Biochemist: The target is a branched-chain amino acid ABC transporter substrate-binding protein from Bacillota: MSIIETNKIDAMGISKDEEGLILMLADHLDWKNEPEHLTLLQDKINAYLGFIESNQHSDTYPNIVFEYYVIDVRFKYKATENCLKFFEAINTQLREFNIQVVKSED

The starting binder is a nanobody: EVQLVESGGGLVQPGRSLTLSCAASGFTFDNAAMGWYRQAPGKQRELVAAIFNGRTKYADSVKGRFTISRDNAKNSIYLQMNSLRPEDTALYYCAAFDLSRLQMYWGQGTQVTVSS

Computed backbone of the complex, before any changes:
Amino acid sequence: MSIIETNKIDAMGISKDEEGLILMLADHLDWKNEPEHLTLLQDKINAYLGFIESNQHSDTYPNIVFEYYVIDVRFKYKATENCLKFFEAINTQLREFNIQVVKSED
Amino acid sequence: EVQLVESGGGLVQPGRSLTLSCAASGFTFDNAAMGWYRQAPGKQRELVAAIFNGRTKYADSVKGRFTISRDNAKNSIYLQMNSLRPEDTALYYCAAFDLSRLQMYWGQGTQVTVSS
Repeated sequence: MSIIETNKIDAMGISKDEEGLILMLADHLDWKNEPEHLTLLQDKINAYLGFIESNQHSDTYPNIVFEYYVIDVRFKYKATENCLKFFEAINTQLREFNIQVVKSED
Repeated sequence: EVQLVESGGGLVQPGRSLTLSCAASGFTFDNAAMGWYRQAPGKQRELVAAIFNGRTKYADSVKGRFTISRDNAKNSIYLQMNSLRPEDTALYYCAAFDLSRLQMYWGQGTQVTVSS
């Protein structure tokens, strides 16, 4: 699964402390077209937030109330400065709801 | 159309209690991220309490005194404010956050004044 499939969750799992839901988002795109890449990433993150908001994870994890949610974006290519600013802006809005977007670079 | 209508504000003496209500319409209310914010004259708007999926969060200045709650049957959230202090004086806003669009919606606000 990939960033191109903007309406699907790539993978999810329960955190090690068993209190959080981790939603994994694979981003395989390079940064040659940064504006298009950021648009696709925003669309995918918005779909993940909609998944959280609609409580769709309860189909997989019935009777679990999560303390927090993490959207873990796993980049093949190192995130740009503008992508990091984008994440900061999103996280500022989500802080009150115990949702955060984080990056992983492999 | 998203509508948020606050009520329950007023003038109260220090140490007394007040309950704010916010009736919501125009969106799927169940599990919606919602909260109460306040703005005192000359200050920035600040979070008071938030509720999402049964989880609550409070500003440090109100912990133990204020309680946010949700009634899905009435499409409403509430703020129970106990042990009110003069520094709680502010215009209190109901807010809803559409997570999938990262969009905040605001009510018109209800005034709370705590004075002897």

Numbering runs sequentially along each chain, without an antibody scheme. Where do the two meet?

Structural biologist: Every structure and outcome here is computed, not measured. The target offers helical residues, including Leu49, Ile52, Glu53, Gln93 and Leu94, strand residues Tyr69 and Ile99, and loops bearing Glu67, Glu96 and Phe97. The nanobody covers this mix of hydrophobic and acidic groups mainly with CDR2 and CDR3.

Biochemist: How does p.Leu99Val, in CDR3, rank against the start?

Structural biologist: The start is predicted to bind far more strongly and remains the working design. Its Leu99 rests against target Glu53 and Ile99. Valine, shorter and branched nearer the backbone, may not reach them, and the variant has no reliable pose.

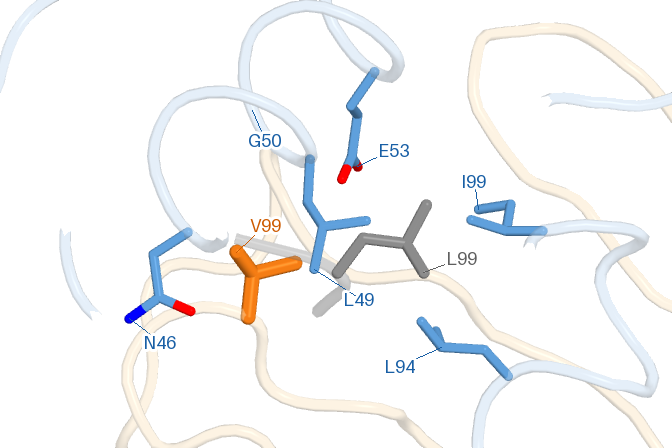
Mutation p.Leu99Val near target Glu53 and Ile99, with the old side chain gray, the new one orange and target residues blue. Only one of the repeated predictions is pictured each time, with dashes for its possible hydrogen bonds; the text goes by what most predictions agree on, which may be fewer bonds.

Biochemist: Does p.Phe52Gly/p.Leu102Ile, spanning CDR2 and CDR3, outperform the working design?

Structural biologist: No, it is predicted to underperform badly, with no settled placement. Binder Phe52 contacts target Ile52, Glu53, Tyr69, Phe97 and Ile99, while binder Leu102 meets target Leu49. Removing the ring seems the more drastic change, but this pair cannot separate them.

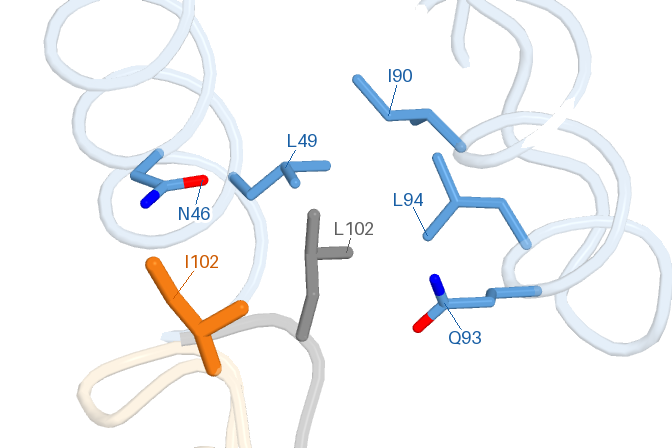
Mutation p.Leu102Ile, overlaid on the earlier pose, near target Leu49 and Leu94.

Biochemist: Is p.Ala32Ser, in CDR1, bad news for binding?

Structural biologist: Yes, the prediction is very bad news, and the binding mode becomes uncertain. Binder Ala32 has no consistent target contact, so the contacts don't explain this.

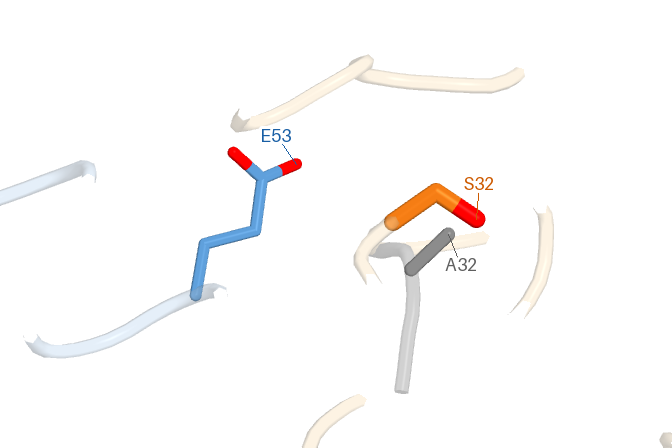
Mutation p.Ala32Ser, overlaid on the earlier pose, with target Glu53.

Biochemist: Which binds more strongly, p.Ala32Pro/p.Phe52Gly or the working design?

Structural biologist: The working design, by a wide predicted margin. The variant lacks a convincing pose. It loses the CDR2 ring's packing, and proline may also distort the CDR1 backbone.

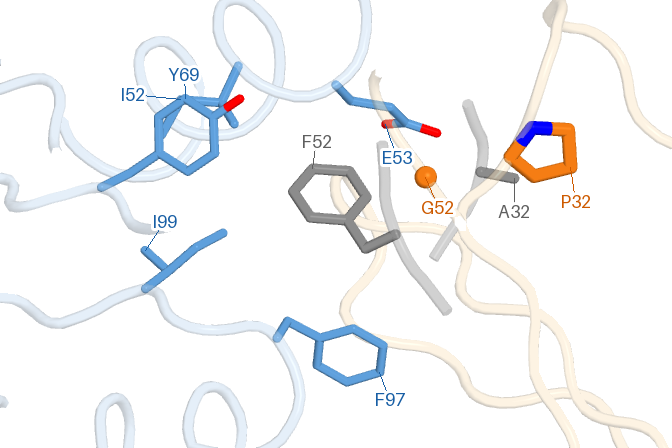
Mutations p.Ala32Pro/p.Phe52Gly with target Ile52, Tyr69 and Phe97.

Biochemist: Does p.Met104Arg, in CDR3, outperform the working design?

Structural biologist: Yes, predicted binding is far stronger. Methionine has no steady partner, whereas arginine forms a salt bridge with target Glu96 and hydrogen-bonds to the backbone of target Gln93. Its long, positive side chain seems well matched to this acidic spot. Binder Tyr37 also gains a hydrogen bond to target Glu96, although binder Ser100 loses its backbone bond to target Asn46. The working design now carries Arg104.

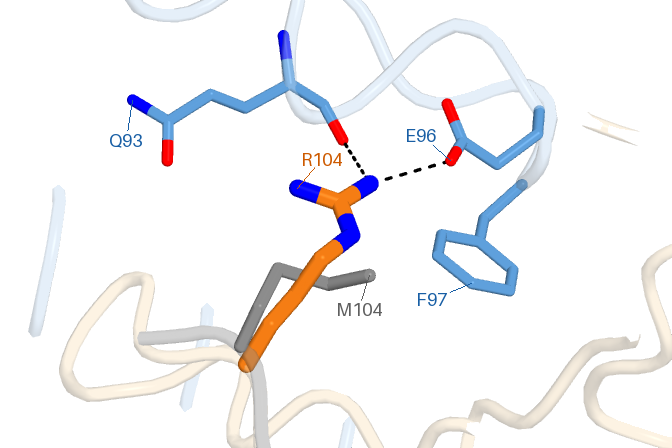
Mutation p.Met104Arg with target Gln93, Glu96 and Phe97.

Biochemist: Does p.Arg55Val/p.Ser100Thr, in CDR2 and CDR3, hurt binding?

Structural biologist: Yes, severely in the prediction, which finds no dependable pose. Binder Arg55 forms a salt bridge with target Glu67 and bonds to the backbone of target Val65; valine's side chain can do neither. The backbone of binder Ser100 now bonds to target Glu53, so threonine might disturb that too.

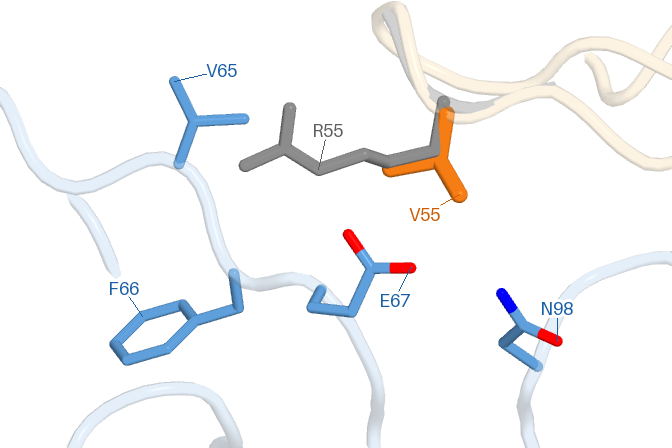
Mutation p.Arg55Val, overlaid on the earlier pose, near target Val65 and Glu67.

Biochemist: Rank p.Phe52Ser against the working design.

Structural biologist: The working design is expected to bind far more strongly. Serine only grazes target Phe97, where the ring spans a whole patch, and binder Leu99 loses contact with target Ile99. Hydrogen bonds gained elsewhere, to target Asn46 and the backbone of target Ile52, apparently cannot replace that packing.

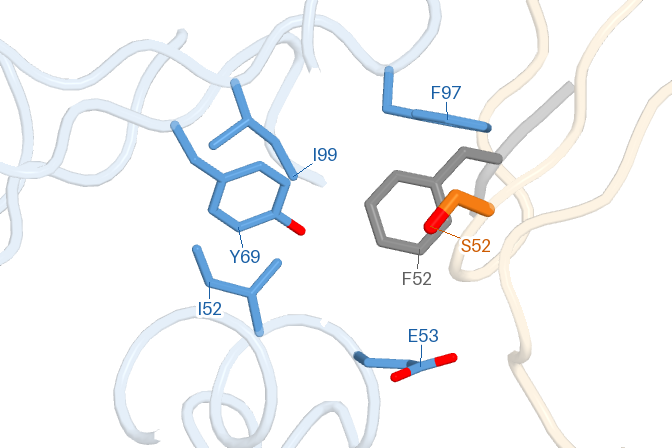
Mutation p.Phe52Ser with target Ile52, Phe97 and Ile99.

Biochemist: Does p.Phe52Gly alone beat the working design?

Structural biologist: No, modelled binding is far weaker, with no clear pose. Glycine leaves nothing to fill the hydrophobic patch. That loss could account for both earlier pairs containing it, though it doesn't show their other mutations to be harmless.

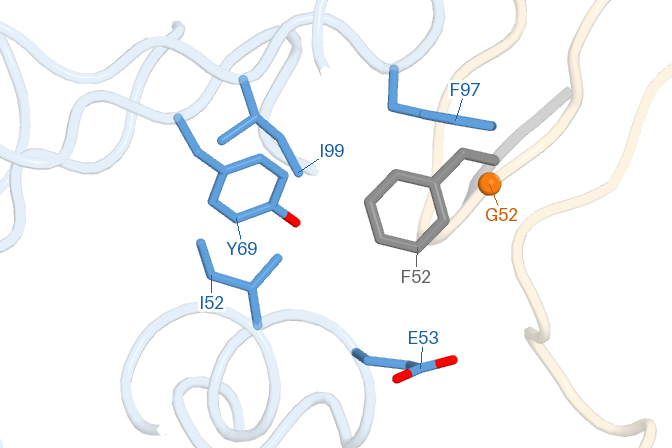
Mutation p.Phe52Gly with target Ile52, Tyr69 and Phe97.

Biochemist: Is p.Phe52Asp/p.Ser100Lys bad news?

Structural biologist: Yes, predicted binding falls steeply and the placement is unresolved. Aspartate would put a negative charge among hydrophobic residues and beside target Glu53. Lysine replaces the serine whose backbone bonds to that glutamate, but its own effect is unknown.

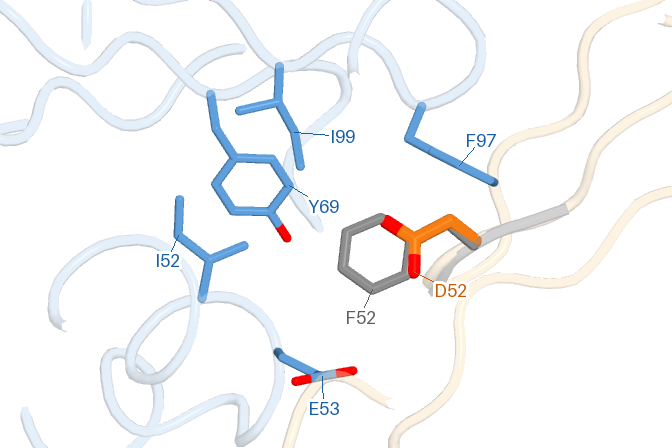
Mutation p.Phe52Asp, overlaid on the earlier pose, near target Glu53 and Phe97.

Biochemist: How does p.Asn53Pro/p.Leu99Arg, in CDR2 and CDR3, compare?

Structural biologist: The working design is predicted to be far stronger, and the variant has no trustworthy pose. Proline cannot keep binder Asn53's hydrogen bond to target Tyr69. Arginine might suit target Glu53, but would bring charge to where leucine lies against target Ile99. Either could be responsible.

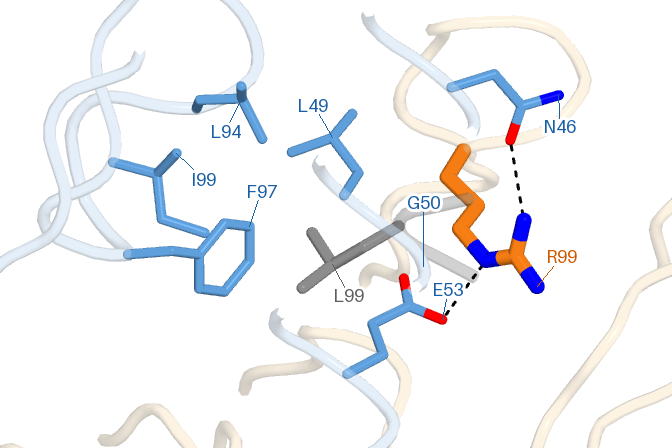
Mutation p.Leu99Arg with target Leu49, Glu53 and Ile99.

Biochemist: Does p.Phe52Asn outperform the working design?

Structural biologist: No, it falls far short in computed binding and finds no definite position. Like serine, asparagine is polar and smaller than phenylalanine, suggesting that target Ile52, Phe97 and Ile99 need a broad nonpolar partner.

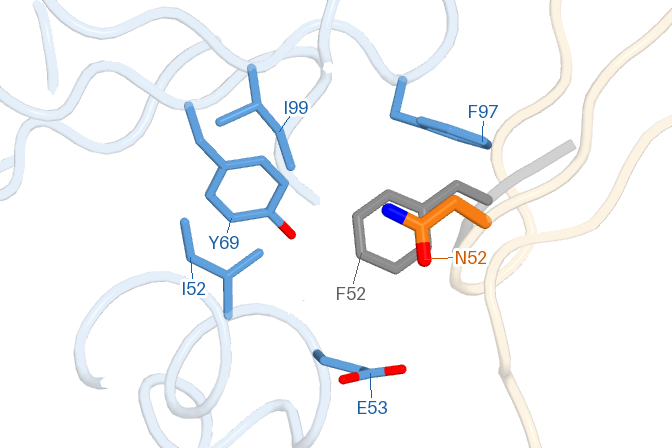
Mutation p.Phe52Asn with target Ile52, Phe97 and Ile99.

Biochemist: Does p.Phe52Tyr/p.Arg55Gly harm binding?

Structural biologist: Yes, the predicted loss is large, with no secure pose. Tyrosine keeps the ring but adds a hydroxyl that may not fit, while glycine removes the salt bridge to target Glu67. Tyrosine alone therefore cannot be judged.

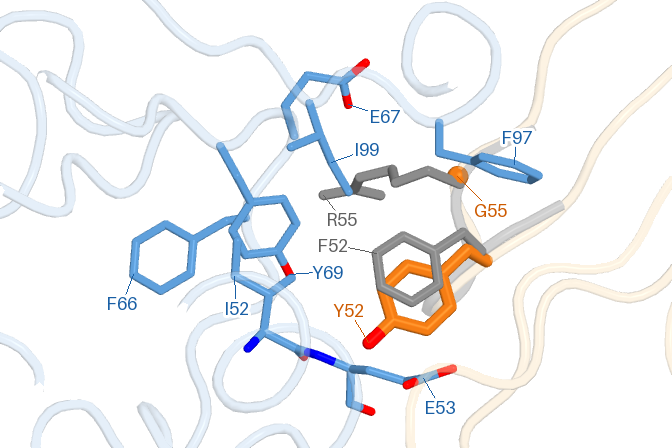
Mutations p.Phe52Tyr/p.Arg55Gly, overlaid on the earlier pose, near target Glu67, Tyr69 and Phe97.

Biochemist: Which is stronger, p.Arg55Ser/p.Arg104Tyr or the working design?

Structural biologist: The prediction heavily favors the working design and cannot place the variant reliably. Both arginines become neutral residues, so losing the salt bridges to target Glu67 and Glu96 is a plausible cause.

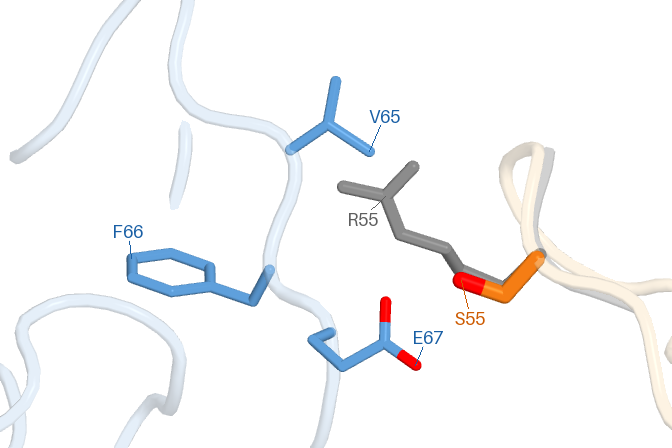
Mutation p.Arg55Ser, overlaid on the earlier pose, near target Val65 and Glu67.

Biochemist: Does p.Arg55Lys/p.Phe97Leu, in CDR2 and CDR3, outperform the working design?

Structural biologist: Yes, it is predicted to bind better. Lysine keeps the salt bridge to target Glu67 but lets go of target Val65. Leucine still touches target Phe97, giving up target Gln93 and Leu94. Meanwhile binder Asn53 gains a hydrogen bond to target Asn55, and binder Leu99 reaches target Leu49. The loops may seat better, though neither mutation can be credited alone. Both are carried forward.

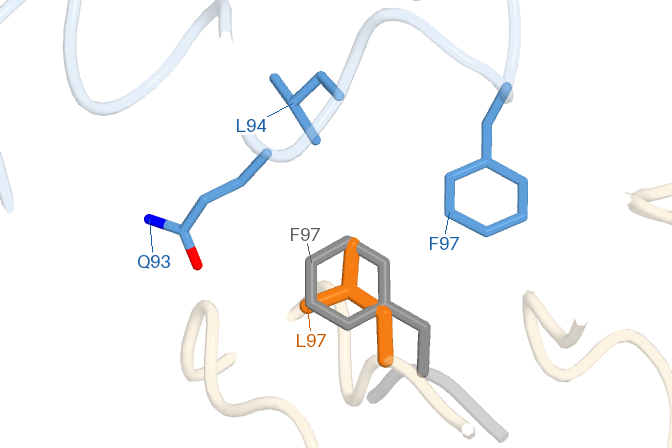
Mutation p.Phe97Leu with target Gln93, Leu94 and Phe97.

Biochemist: Is p.Asn53Leu/p.Asp98Ile, in the same two loops, bad news?

Structural biologist: No, it's good news for predicted binding. Leucine trades hydrogen bonds with target Asn55 and Tyr69 for packing against both and target Ile52. Binder Asp98 sits near the similarly negative target Glu53, which isoleucine merely brushes. Added packing, relieved repulsion or both may help. Binder Lys55 also picks up target Val65, while binder Leu102 leaves target Leu49. Both mutations join the working design.

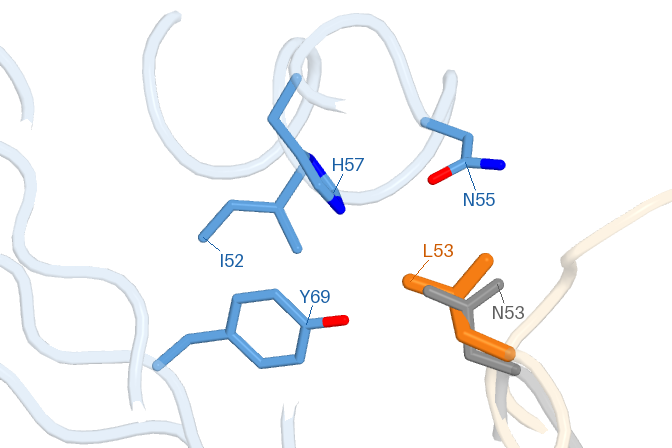
Mutation p.Asn53Leu with target Ile52, Asn55 and Tyr69.

Biochemist: Where does p.Leu53Arg/p.Leu102Ala rank?

Structural biologist: Far below the working design in predicted binding. Arginine bonds to the backbone of target Glu53 and still touches target Asn55, but loses target Ile52 and Tyr69. Binder Leu102 now lies against target Ile90, Gln93 and Leu94, whereas alanine scarcely reaches target Asn46 and Gln93. Thinner packing at either position could explain the drop.

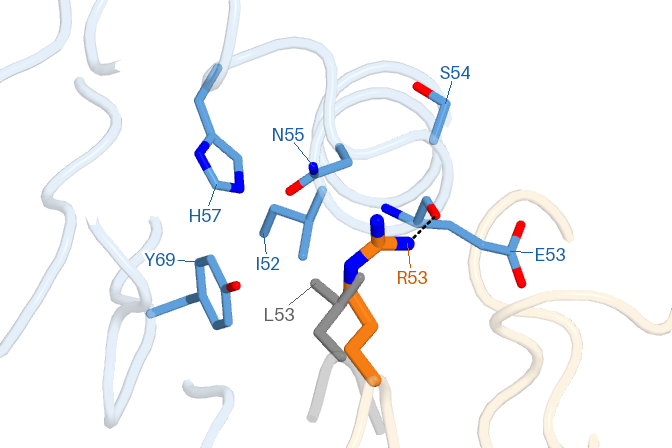
Mutation p.Leu53Arg with target Ile52, Glu53, Asn55 and Tyr69.

Biochemist: Does p.Leu53Tyr/p.Leu102Tyr outperform the working design?

Structural biologist: No, it is predicted to underperform. Binder Tyr53 hydrogen-bonds to target Asn55 and the backbone of target Ile52, but loses leucine's packing against target Ile52 and Tyr69. Binder Tyr102 keeps its position's packing and adds hydrogen bonds to target Ala89, Ile90 and Gln93. Elsewhere, binder Phe52 and Lys55 lose target Glu53 and Val65, respectively. The new bonds may not repay the lost packing and the cost of stripping water from polar groups.

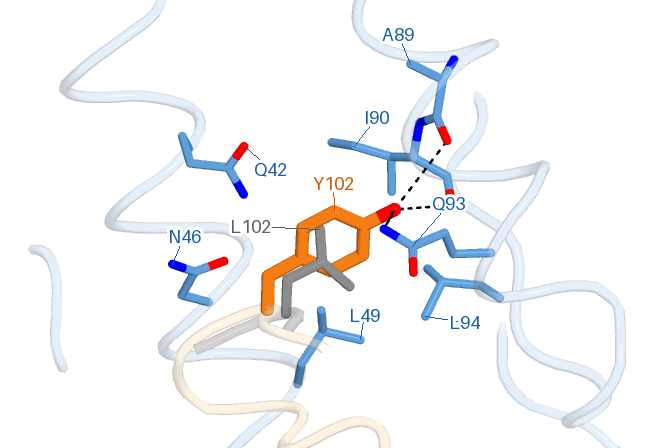
Mutation p.Leu102Tyr with target Ala89, Ile90, Gln93 and Leu94.

Biochemist: Which design is best overall?

Structural biologist: The one carrying p.Asn53Leu/p.Arg55Lys/p.Phe97Leu/p.Asp98Ile/p.Met104Arg, which has a confidently modelled interface and far better predicted binding than the start: EVQLVESGGGLVQPGRSLTLSCAASGFTFDNAAMGWYRQAPGKQRELVAAIFLGKTKYADSVKGRFTISRDNAKNSIYLQMNSLRPEDTALYYCAALILSRLQRYWGQGTQVTVSS

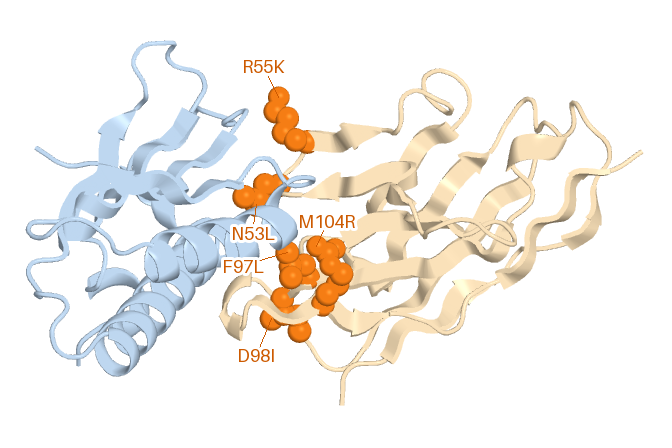
The final complex, with the target pale blue, the binder pale orange and side chains that differ from the start as orange spheres.

Biochemist: What does this target want from a binder?

Structural biologist: The predictions favor a hydrophobic center flanked by positive charges. Binder Phe52 covers target Ile52, Phe97 and Ile99, and leucines at binder positions 53, 97, 99 and 102 extend the packing. Binder Lys55 and Arg104 pair with target Glu67 and Glu96, and a neutral residue at binder position 98 appears to suit target Glu53. Single mutations support the binder's Ala32, Phe52, Leu99 and Arg104; the other preferences rest on paired changes.

On the binder, the predictions argue against small or polar replacements for Phe52, shortening Leu99, serine at position 32 and, less certainly, removing the charge at position 55. They also disfavor giving up nonpolar packing for extra hydrogen bonds.